# Designing a minibinder for a DUF6950 domain-containing protein

The target is a DUF6950 domain-containing protein from a marine sediment metagenome.

Target sequence: MILPRVLDWRSRLVPWAEGLRGEPYEWGLTDCGKIACAALAEMFGQDIAALPPYTTAAEAVRVLSAAGGAGGIMQRLGAEPVTSMFLQSGAIVVDPDKGDEHFPGIYVYVEPILITSHLETGVEWYEREGVLGANAVVFNLWEALLPDG

Starting binder: MTAADYKARYYQRKLRRLLKRLKNASGKGRKVLMKLIKKVVKRMMAVSKQSPDVRQEEVEDILRDVIEAFREAQ

Computed backbone of the complex, before any changes:
């Protein structure tokens, strides 16, 4: 099945981003992996990433690894990796040189803001300038490839 | 909209999605989802008290749905 973004995906991301801003870090709810899943759910109207639930760091690492990592998930959904030069609103960004001991940096781009979550500070908003490293990979998903059923 | 309004709406949507997943969950996945739902309910209630746009009736309706979903999951 091919699923496009919902027509009002841009306007859905704004209140989503505002609702998350400054929230504390919680594995399974507001960690950077689940934030990315939530953004995709807003844009596509359903939980297209379908990550199993978890509540601990150890579970989160296992779940994401078993799914092939954030990049593997995005590629299976139909997004090809591109450089940050092609960053568009709604993108999921994976920066292997950022993040923490558990996860790489995983960001949602809600133009002009990159949104992620840190263990120490919770959900943070960043202006694009100077945030992403040279090895950051961008996934601009416009149509999701979903299994039938 | 205030910050509390945005947060209340965020947790309402999160809760609705978790309840949908709970309907089809079994075993360990069901237990994990119920634990997450309890955390989301707690946060939603806290931010809703500070939210001018969120009516108490909306919160009560969602809580009723949570209670029913938990009953069905047992």
């Amino acid at each position: 099945m091919i699923l496009p973004r919902v027509l009002d995906w841009r306007s859905r991301l704004v209140p989503w981003a505002e609702g998350l801003r400054g929230e504390p870090y919680e594995w399974g709810l507001t960690d950077c992996g689940k934030i990315a899943c939530a953004a995709l759910a807003e844009m596509f109207g359903q939980d297209i990433a379908a990550l199993p639930p978890y509540t601990t760091a150890a579970e989160a690492v296992r779940v994401l690894s078993a799914a092939g990592g954030a990049g593997g998930i995005m590629q299976r959904l139909g997004a090809e990796p591109v450089t940050s030069m092609f960053l568009q609103s709604g993108a999921i960004v994976v920066d292997p040189d950022k993040g923490d001991e558990h996860f790489p940096g995983i960001y949602v781009y809600v133009e002009p803001i990159l949104i992620t979550s840190h263990l120490e500070t919770g959900v943070e908003w960043y202006e694009r300038e100077g945030v992403l490293g040279a090895n950051a990979v961008v996934f601009n998903l416009w149509e999701a490839l979903l299994p039938d059923g | 909209m205030t910050a509390a309004d945005y947060k209340a709406r965020y947790y309402q949507r999160k809760l609705r999605r978790l309840l949908k997943r709970l309907k089809n969950a079994s075993g360990k996945g069901r237990k994990v989802l119920m634990k997450l739902i309890k955390k989301v309910v707690k946060r939603m209630m806290a931010v809703s008290k500070q939210s001018p746009d969120v009516r108490q009736e909306e919160v009560e309706d969602i809580l009723r749905d949570v209670i029913e979903a938990f009953r069905e999951a047992q």

All structures and binding outcomes here are computed, not measured.

## K14R

K14R is expected to leave the complex about as strong as before. In the starting design, our first reference, K14 on binder helix 1 only grazes target G28 and L29. Arginine keeps the charge and adds reach, but the mutant cannot be placed reliably, so its contacts are unknown. The reference stays.

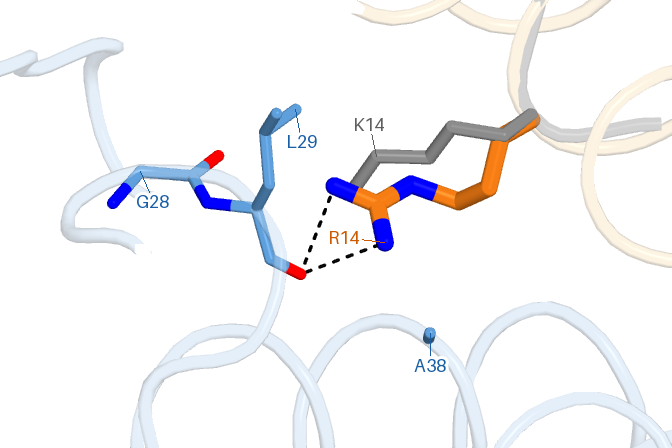
K14R near target G28, L29 and A38, with the old side chain gray, the new one orange and target residues blue. These views use one predicted model apiece and draw its polar contacts as dashes; the discussion ignores those that don't recur across predictions.

## K14R/V32G

With K14R/V32G, predicted binding goes down. V32, on binder helix 2, rests against target P53 and Y54, and glycine has no side chain to offer them. The mutant's pose is uncertain, but since K14R alone changes little, the missing valine is the likelier cause. Neither mutation is kept.

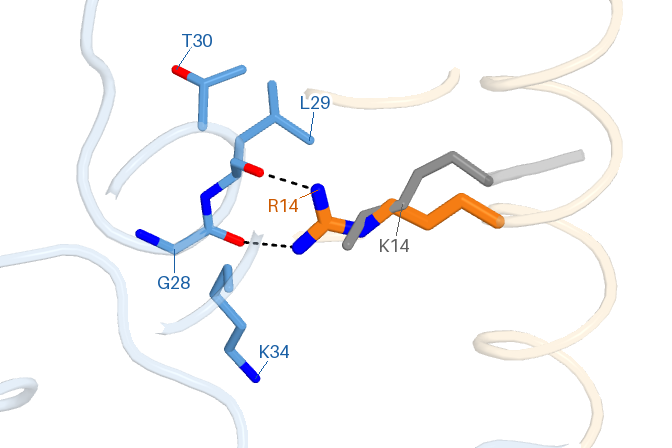
K14R with target G28, L29, T30 and K34.

## L33Y

L33Y probably tightens binding, according to the prediction. Both side chains lie against target P53 from helix 2, but an aromatic face may suit the proline ring better. Elsewhere, binder K14 gains a hydrogen bond to the target L29 backbone, binder R43 switches its salt bridge from target E23 to E26, and binder K7 and L36 lose some packing. This mutant becomes the reference.

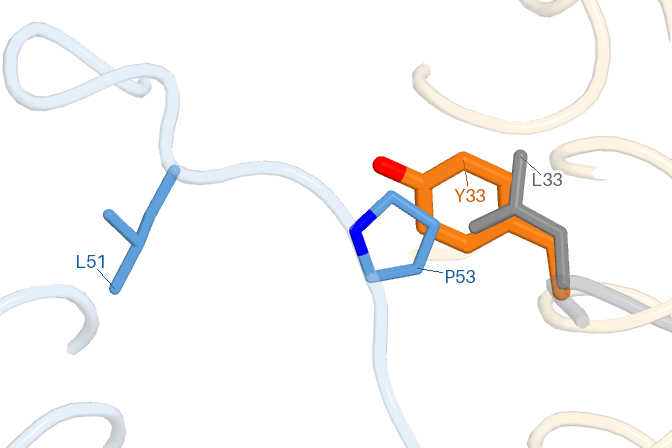
L33Y beside target L51 and P53.

## K35A

Against the new reference, K35A is predicted to bind worse. Lysine and alanine alike only brush target T55 from helix 2, so the local contact explains little. The cost may lie on helix 1: despite gains elsewhere, binder K14 and R21 lose their hydrogen bonds to the target backbone, and binder R17 leaves target A41. K35 stays.

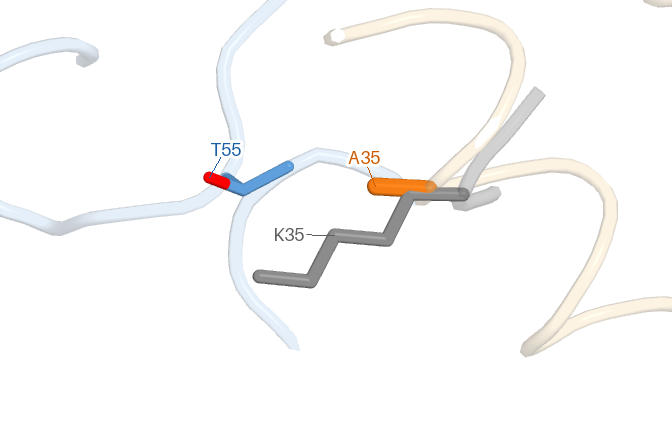
K35A next to target T55.

## Y6Q/R43E

Y6Q/R43E is expected to weaken the complex. Binder Y6, on helix 1, lies against target P15 and E18, while binder R43, on helix 2, pairs with target E26. The mutant gives up a ring and puts an acid where it could repel that glutamate. Either might hurt, and no dependable pose emerges. Both are dropped.

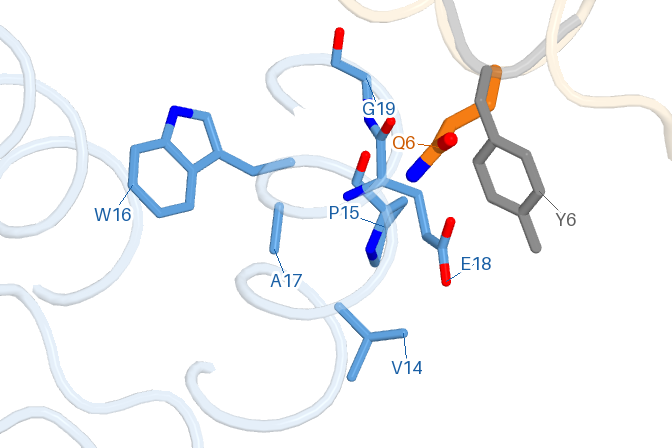
Y6Q overlaid on the reference pose, near target P15, W16, E18 and G19.

## Y6E

For Y6E, predicted binding falls steeply, and the mutant's placement is unclear. Glutamate removes the ring that covers target P15 and brings a negative charge toward target E18. Lost packing would fit both mutations at this position, with repulsion perhaps adding to the cost here. Y6 stays.

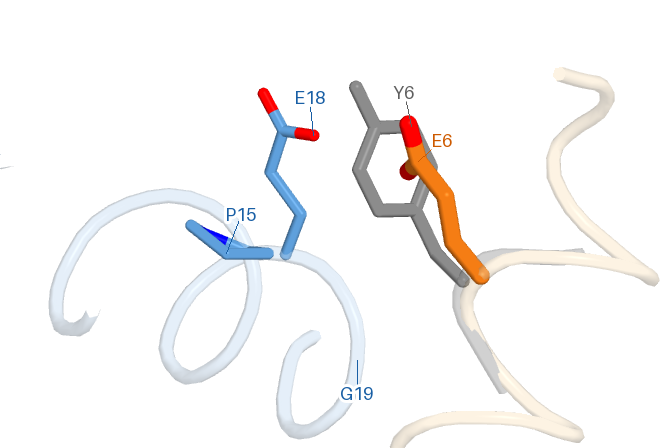
Y6E with target P15, E18 and G19.

## V40Q

V40Q likely leaves the binder holding far less tightly, as modelled. In the reference, V40 on helix 2 meets target L29 in a hydrophobic contact. There is no reliable mutant structure, but a polar amide is plausibly a poor partner for leucine, whose side chain offers no hydrogen bonds. The mutation is discarded.

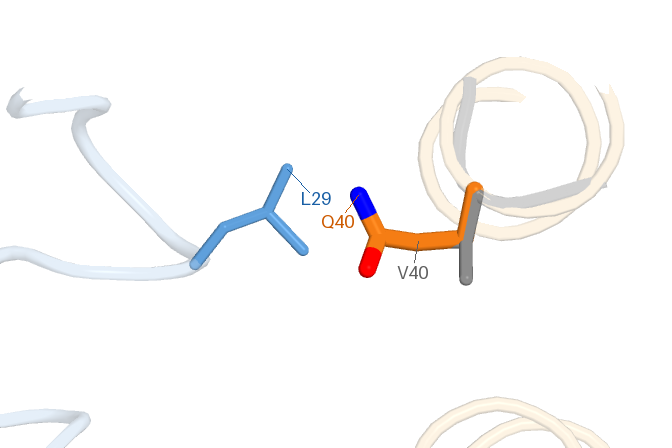
V40Q beside target L29.

## K14R on the L33Y background

Compared with the reference, which now carries Y33, K14R is predicted to bind worse. Lysine hydrogen-bonds to the backbone of target L29. Arginine does too, while also reaching the target G28 backbone and leaning on L29, and other binder residues gain packing. These contacts do not explain the decline: a busier interface need not be a better one. The reference is unchanged.

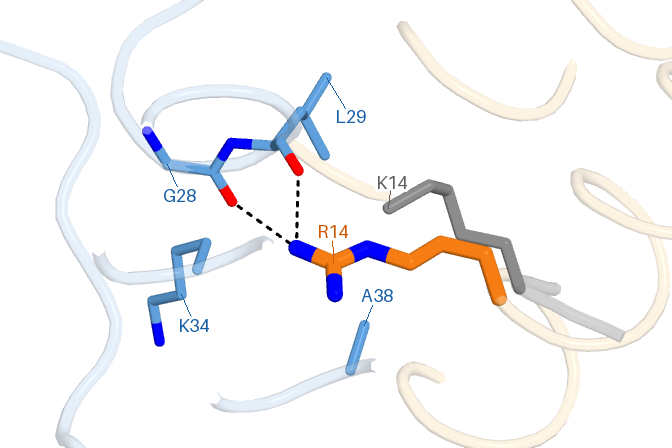
K14R among target G28, L29, K34 and A38.

## R21V

R21V is expected to weaken the complex greatly. Binder R21, on helix 1, forms a salt bridge with target D47 and a hydrogen bond to the target L51 backbone. Valine can make neither, and the mutant finds no convincing pose. Those bonds seem to outweigh any repulsion between the arginine and nearby target K34, so arginine is retained.

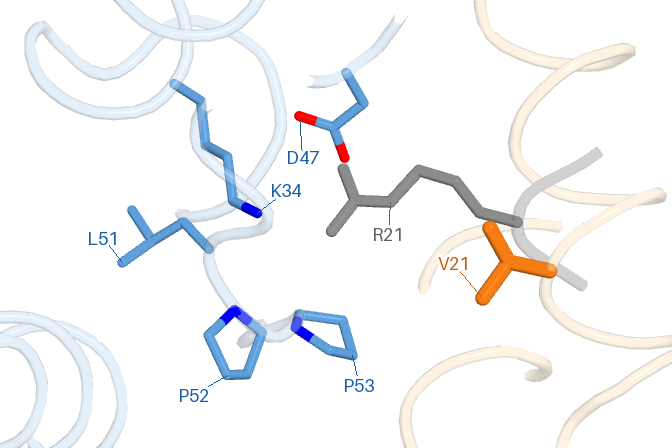
R21V with target K34, D47, L51, P52 and P53.

## R21E/Y33E

R21E/Y33E sends predicted binding sharply downward, with no trustworthy pose. Glutamate at binder position 21 might attract target K34, but would face a like charge in target D47. At position 33 it removes the ring beside target P53. The result agrees with a need for the arginine, though the two effects cannot be separated. Neither mutation is kept.

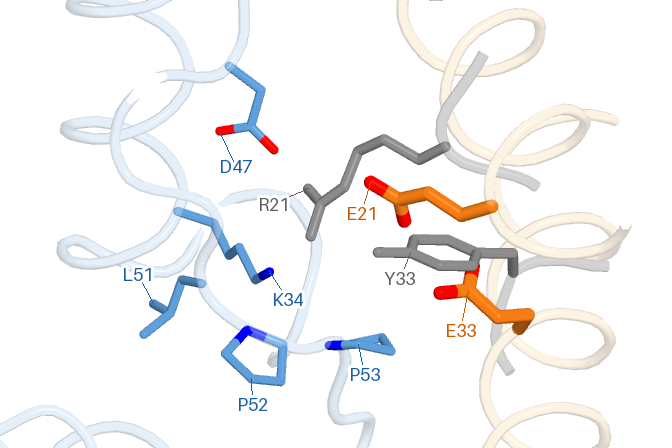
R21E/Y33E near target K34, D47, L51, P52 and P53.

## K7D/Y33W

K7D/Y33W probably binds much less tightly, by the computation. Binder K7, on helix 1, hydrogen-bonds to the backbones of target G19 and R21 and pairs with target E23. Aspartate cannot donate those bonds and could repel E23. Tryptophan may also be too bulky beside target P53. The mutant's geometry is unresolved and neither mutation is isolated; both are set aside.

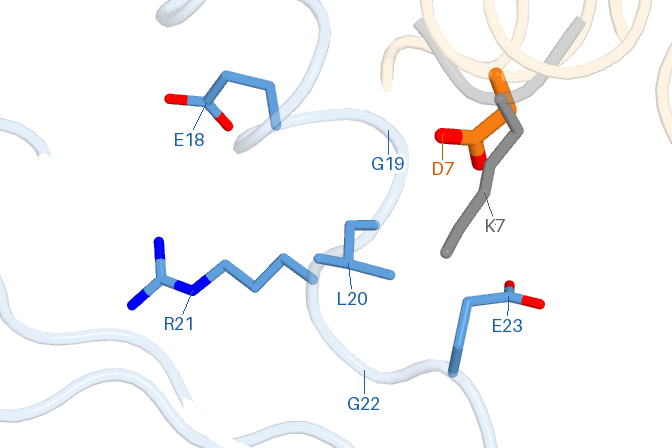
K7D overlaid on the reference pose, along target E18 through E23.

## Y10F/Y33L

Relative to the reference, Y10F/Y33L is predicted to bind far worse, and its pose is uncertain. Binder Y10, on helix 1, nestles against target W16, G19 and L20, and phenylalanine removes its hydroxyl. Y33L undoes the earlier improvement at target P53, which presumably accounts for part of the loss. Both tyrosines remain.

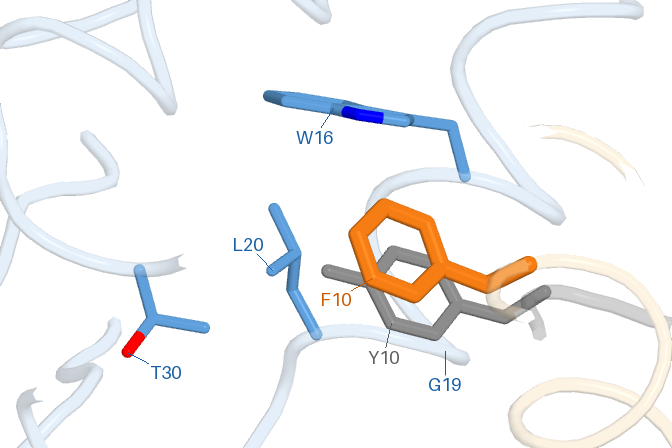
Y10F with target W16, G19, L20 and T30.

## L36I

L36I is expected to make the complex much weaker. Binder L36, on helix 2, touches both target L29 and T55. Isoleucine is the same size but branches closer to the backbone, so it may fit that space poorly, although no firm pose confirms this. Leucine is kept.

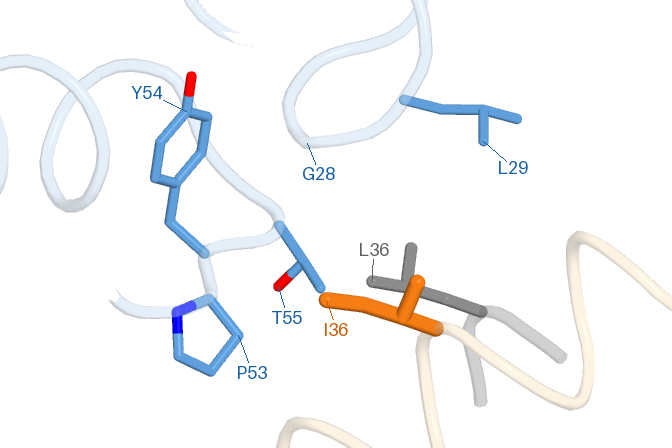
L36I among target G28, L29, P53, Y54 and T55.

## G29D/V40I

With G29D/V40I, predicted binding rises steeply. Both positions lie on binder helix 2. Where glycine hardly reaches target P53, aspartate now rests against it. Isoleucine preserves valine's contact with target L29 and offers more hydrophobic surface, which would fit the poor showing of polar V40Q. Either or both could supply the gain. The pair joins L33Y in the new reference.

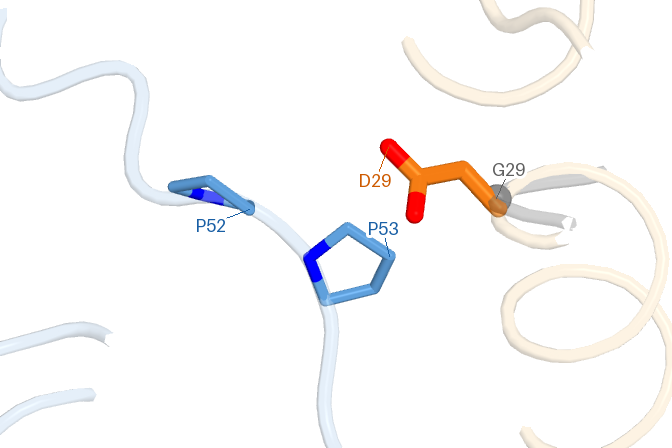
G29D beside target P52 and P53.

## Y10F

Y10F on its own is predicted to loosen binding. Phenylalanine still sits against target W16, G19 and L20, but binder K14 loses its packing against target L29, and binder K39 loses a salt bridge to target E26. The hydroxyl may help seat the binder, although no hydrogen bond from it is evident. Y10 stays.

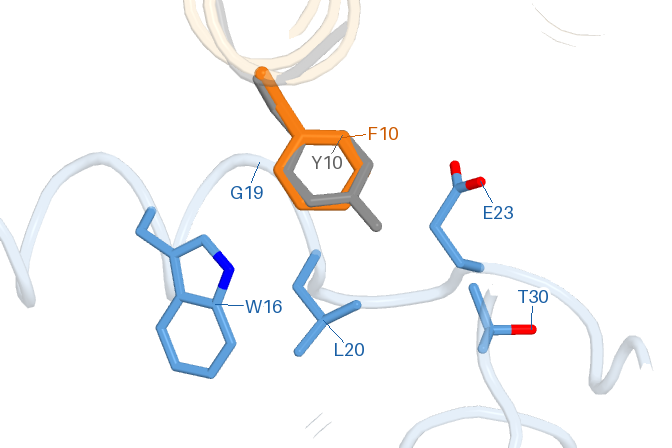
Y10F near target W16, G19, L20, E23 and T30.

## V32I

Versus the reference, V32I is predicted to bind about equally well. Both side chains contact target P53 and Y54. Taken with the glycine mutant, this suggests that the site benefits from a hydrophobic side chain and that valine is already large enough. The reference keeps V32.

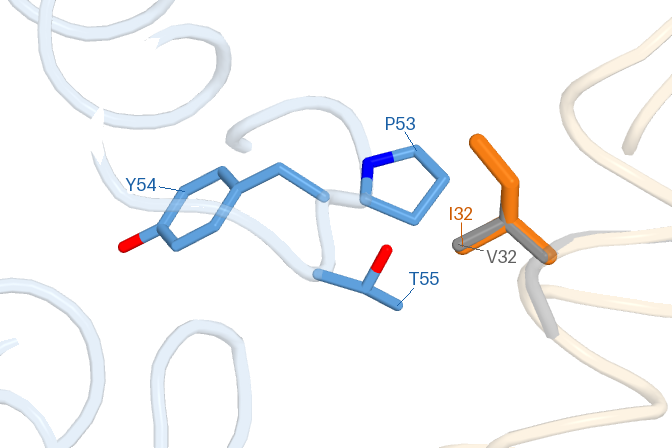
V32I with target P53, Y54 and T55.

## K14T

K14T is expected to strengthen the complex. Lysine lies against target L29 and hydrogen-bonds to its backbone, whereas threonine makes no persistent target contact. Meanwhile binder R17, a helical turn away, trades target A41 and its salt bridge with target E42 for packing against target A38 and D47. A shorter residue may let helix 1 settle better, consistent with long arginine being neutral or harmful here. K14T is carried forward.

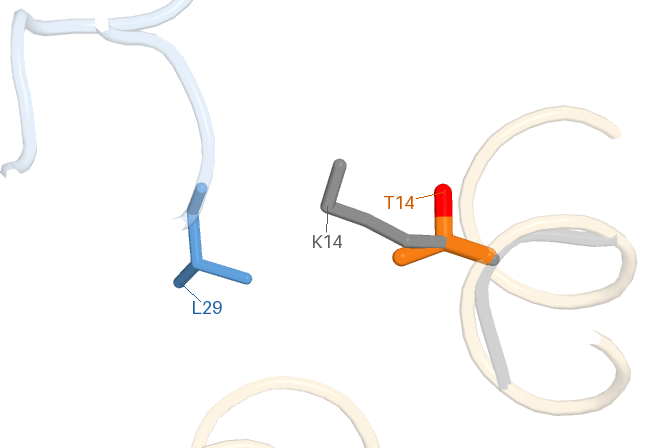
K14T beside target L29.

## K14T/G29D/L33Y/V40I

The best design overall combines these four mutations. It is predicted to bind far better than the starting binder, and its interface is modelled with confidence.

Final binder: MTAADYKARYYQRTLRRLLKRLKNASGKDRKVYMKLIKKIVKRMMAVSKQSPDVRQEEVEDILRDVIEAFREAQ

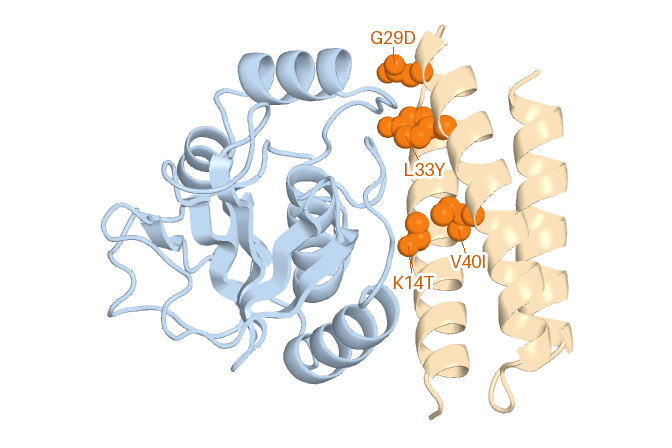
The whole final complex, with the target pale blue, the binder pale orange and the K14T/G29D/L33Y/V40I side chains as orange spheres.

## What this target wants from a binder

On binder helix 1, the predictions favor tyrosine at position 6, against target P15 and E18, and at position 10, against target W16, G19 and L20. They also favor basic residues facing the target's acids: binder R21 at target D47 and, on less direct evidence, binder K7 at target E23. Position 14 does better with short threonine than with lysine or arginine, even at the cost of direct contacts.

On binder helix 2, they favor close packing against the target's loops. Binder L36 and I40 cover target L29, while valine or isoleucine at position 32, Y33 and D29 gather around target P53. D29 and I40 are supported only as a pair. Binder K35 is worth keeping despite its slight contact, and R43 supplies a partner for target E26.

The predictions argue against acids at binder positions 6, 7, 21, 33 and 43, though only position 6 is tested with an acid alone. They also disfavor glycine at 32, glutamine at 40 and valine at 21. Even conservative swaps such as L36I and Y10F lower predicted affinity, so the exact side chain appears to matter as well as its chemical class.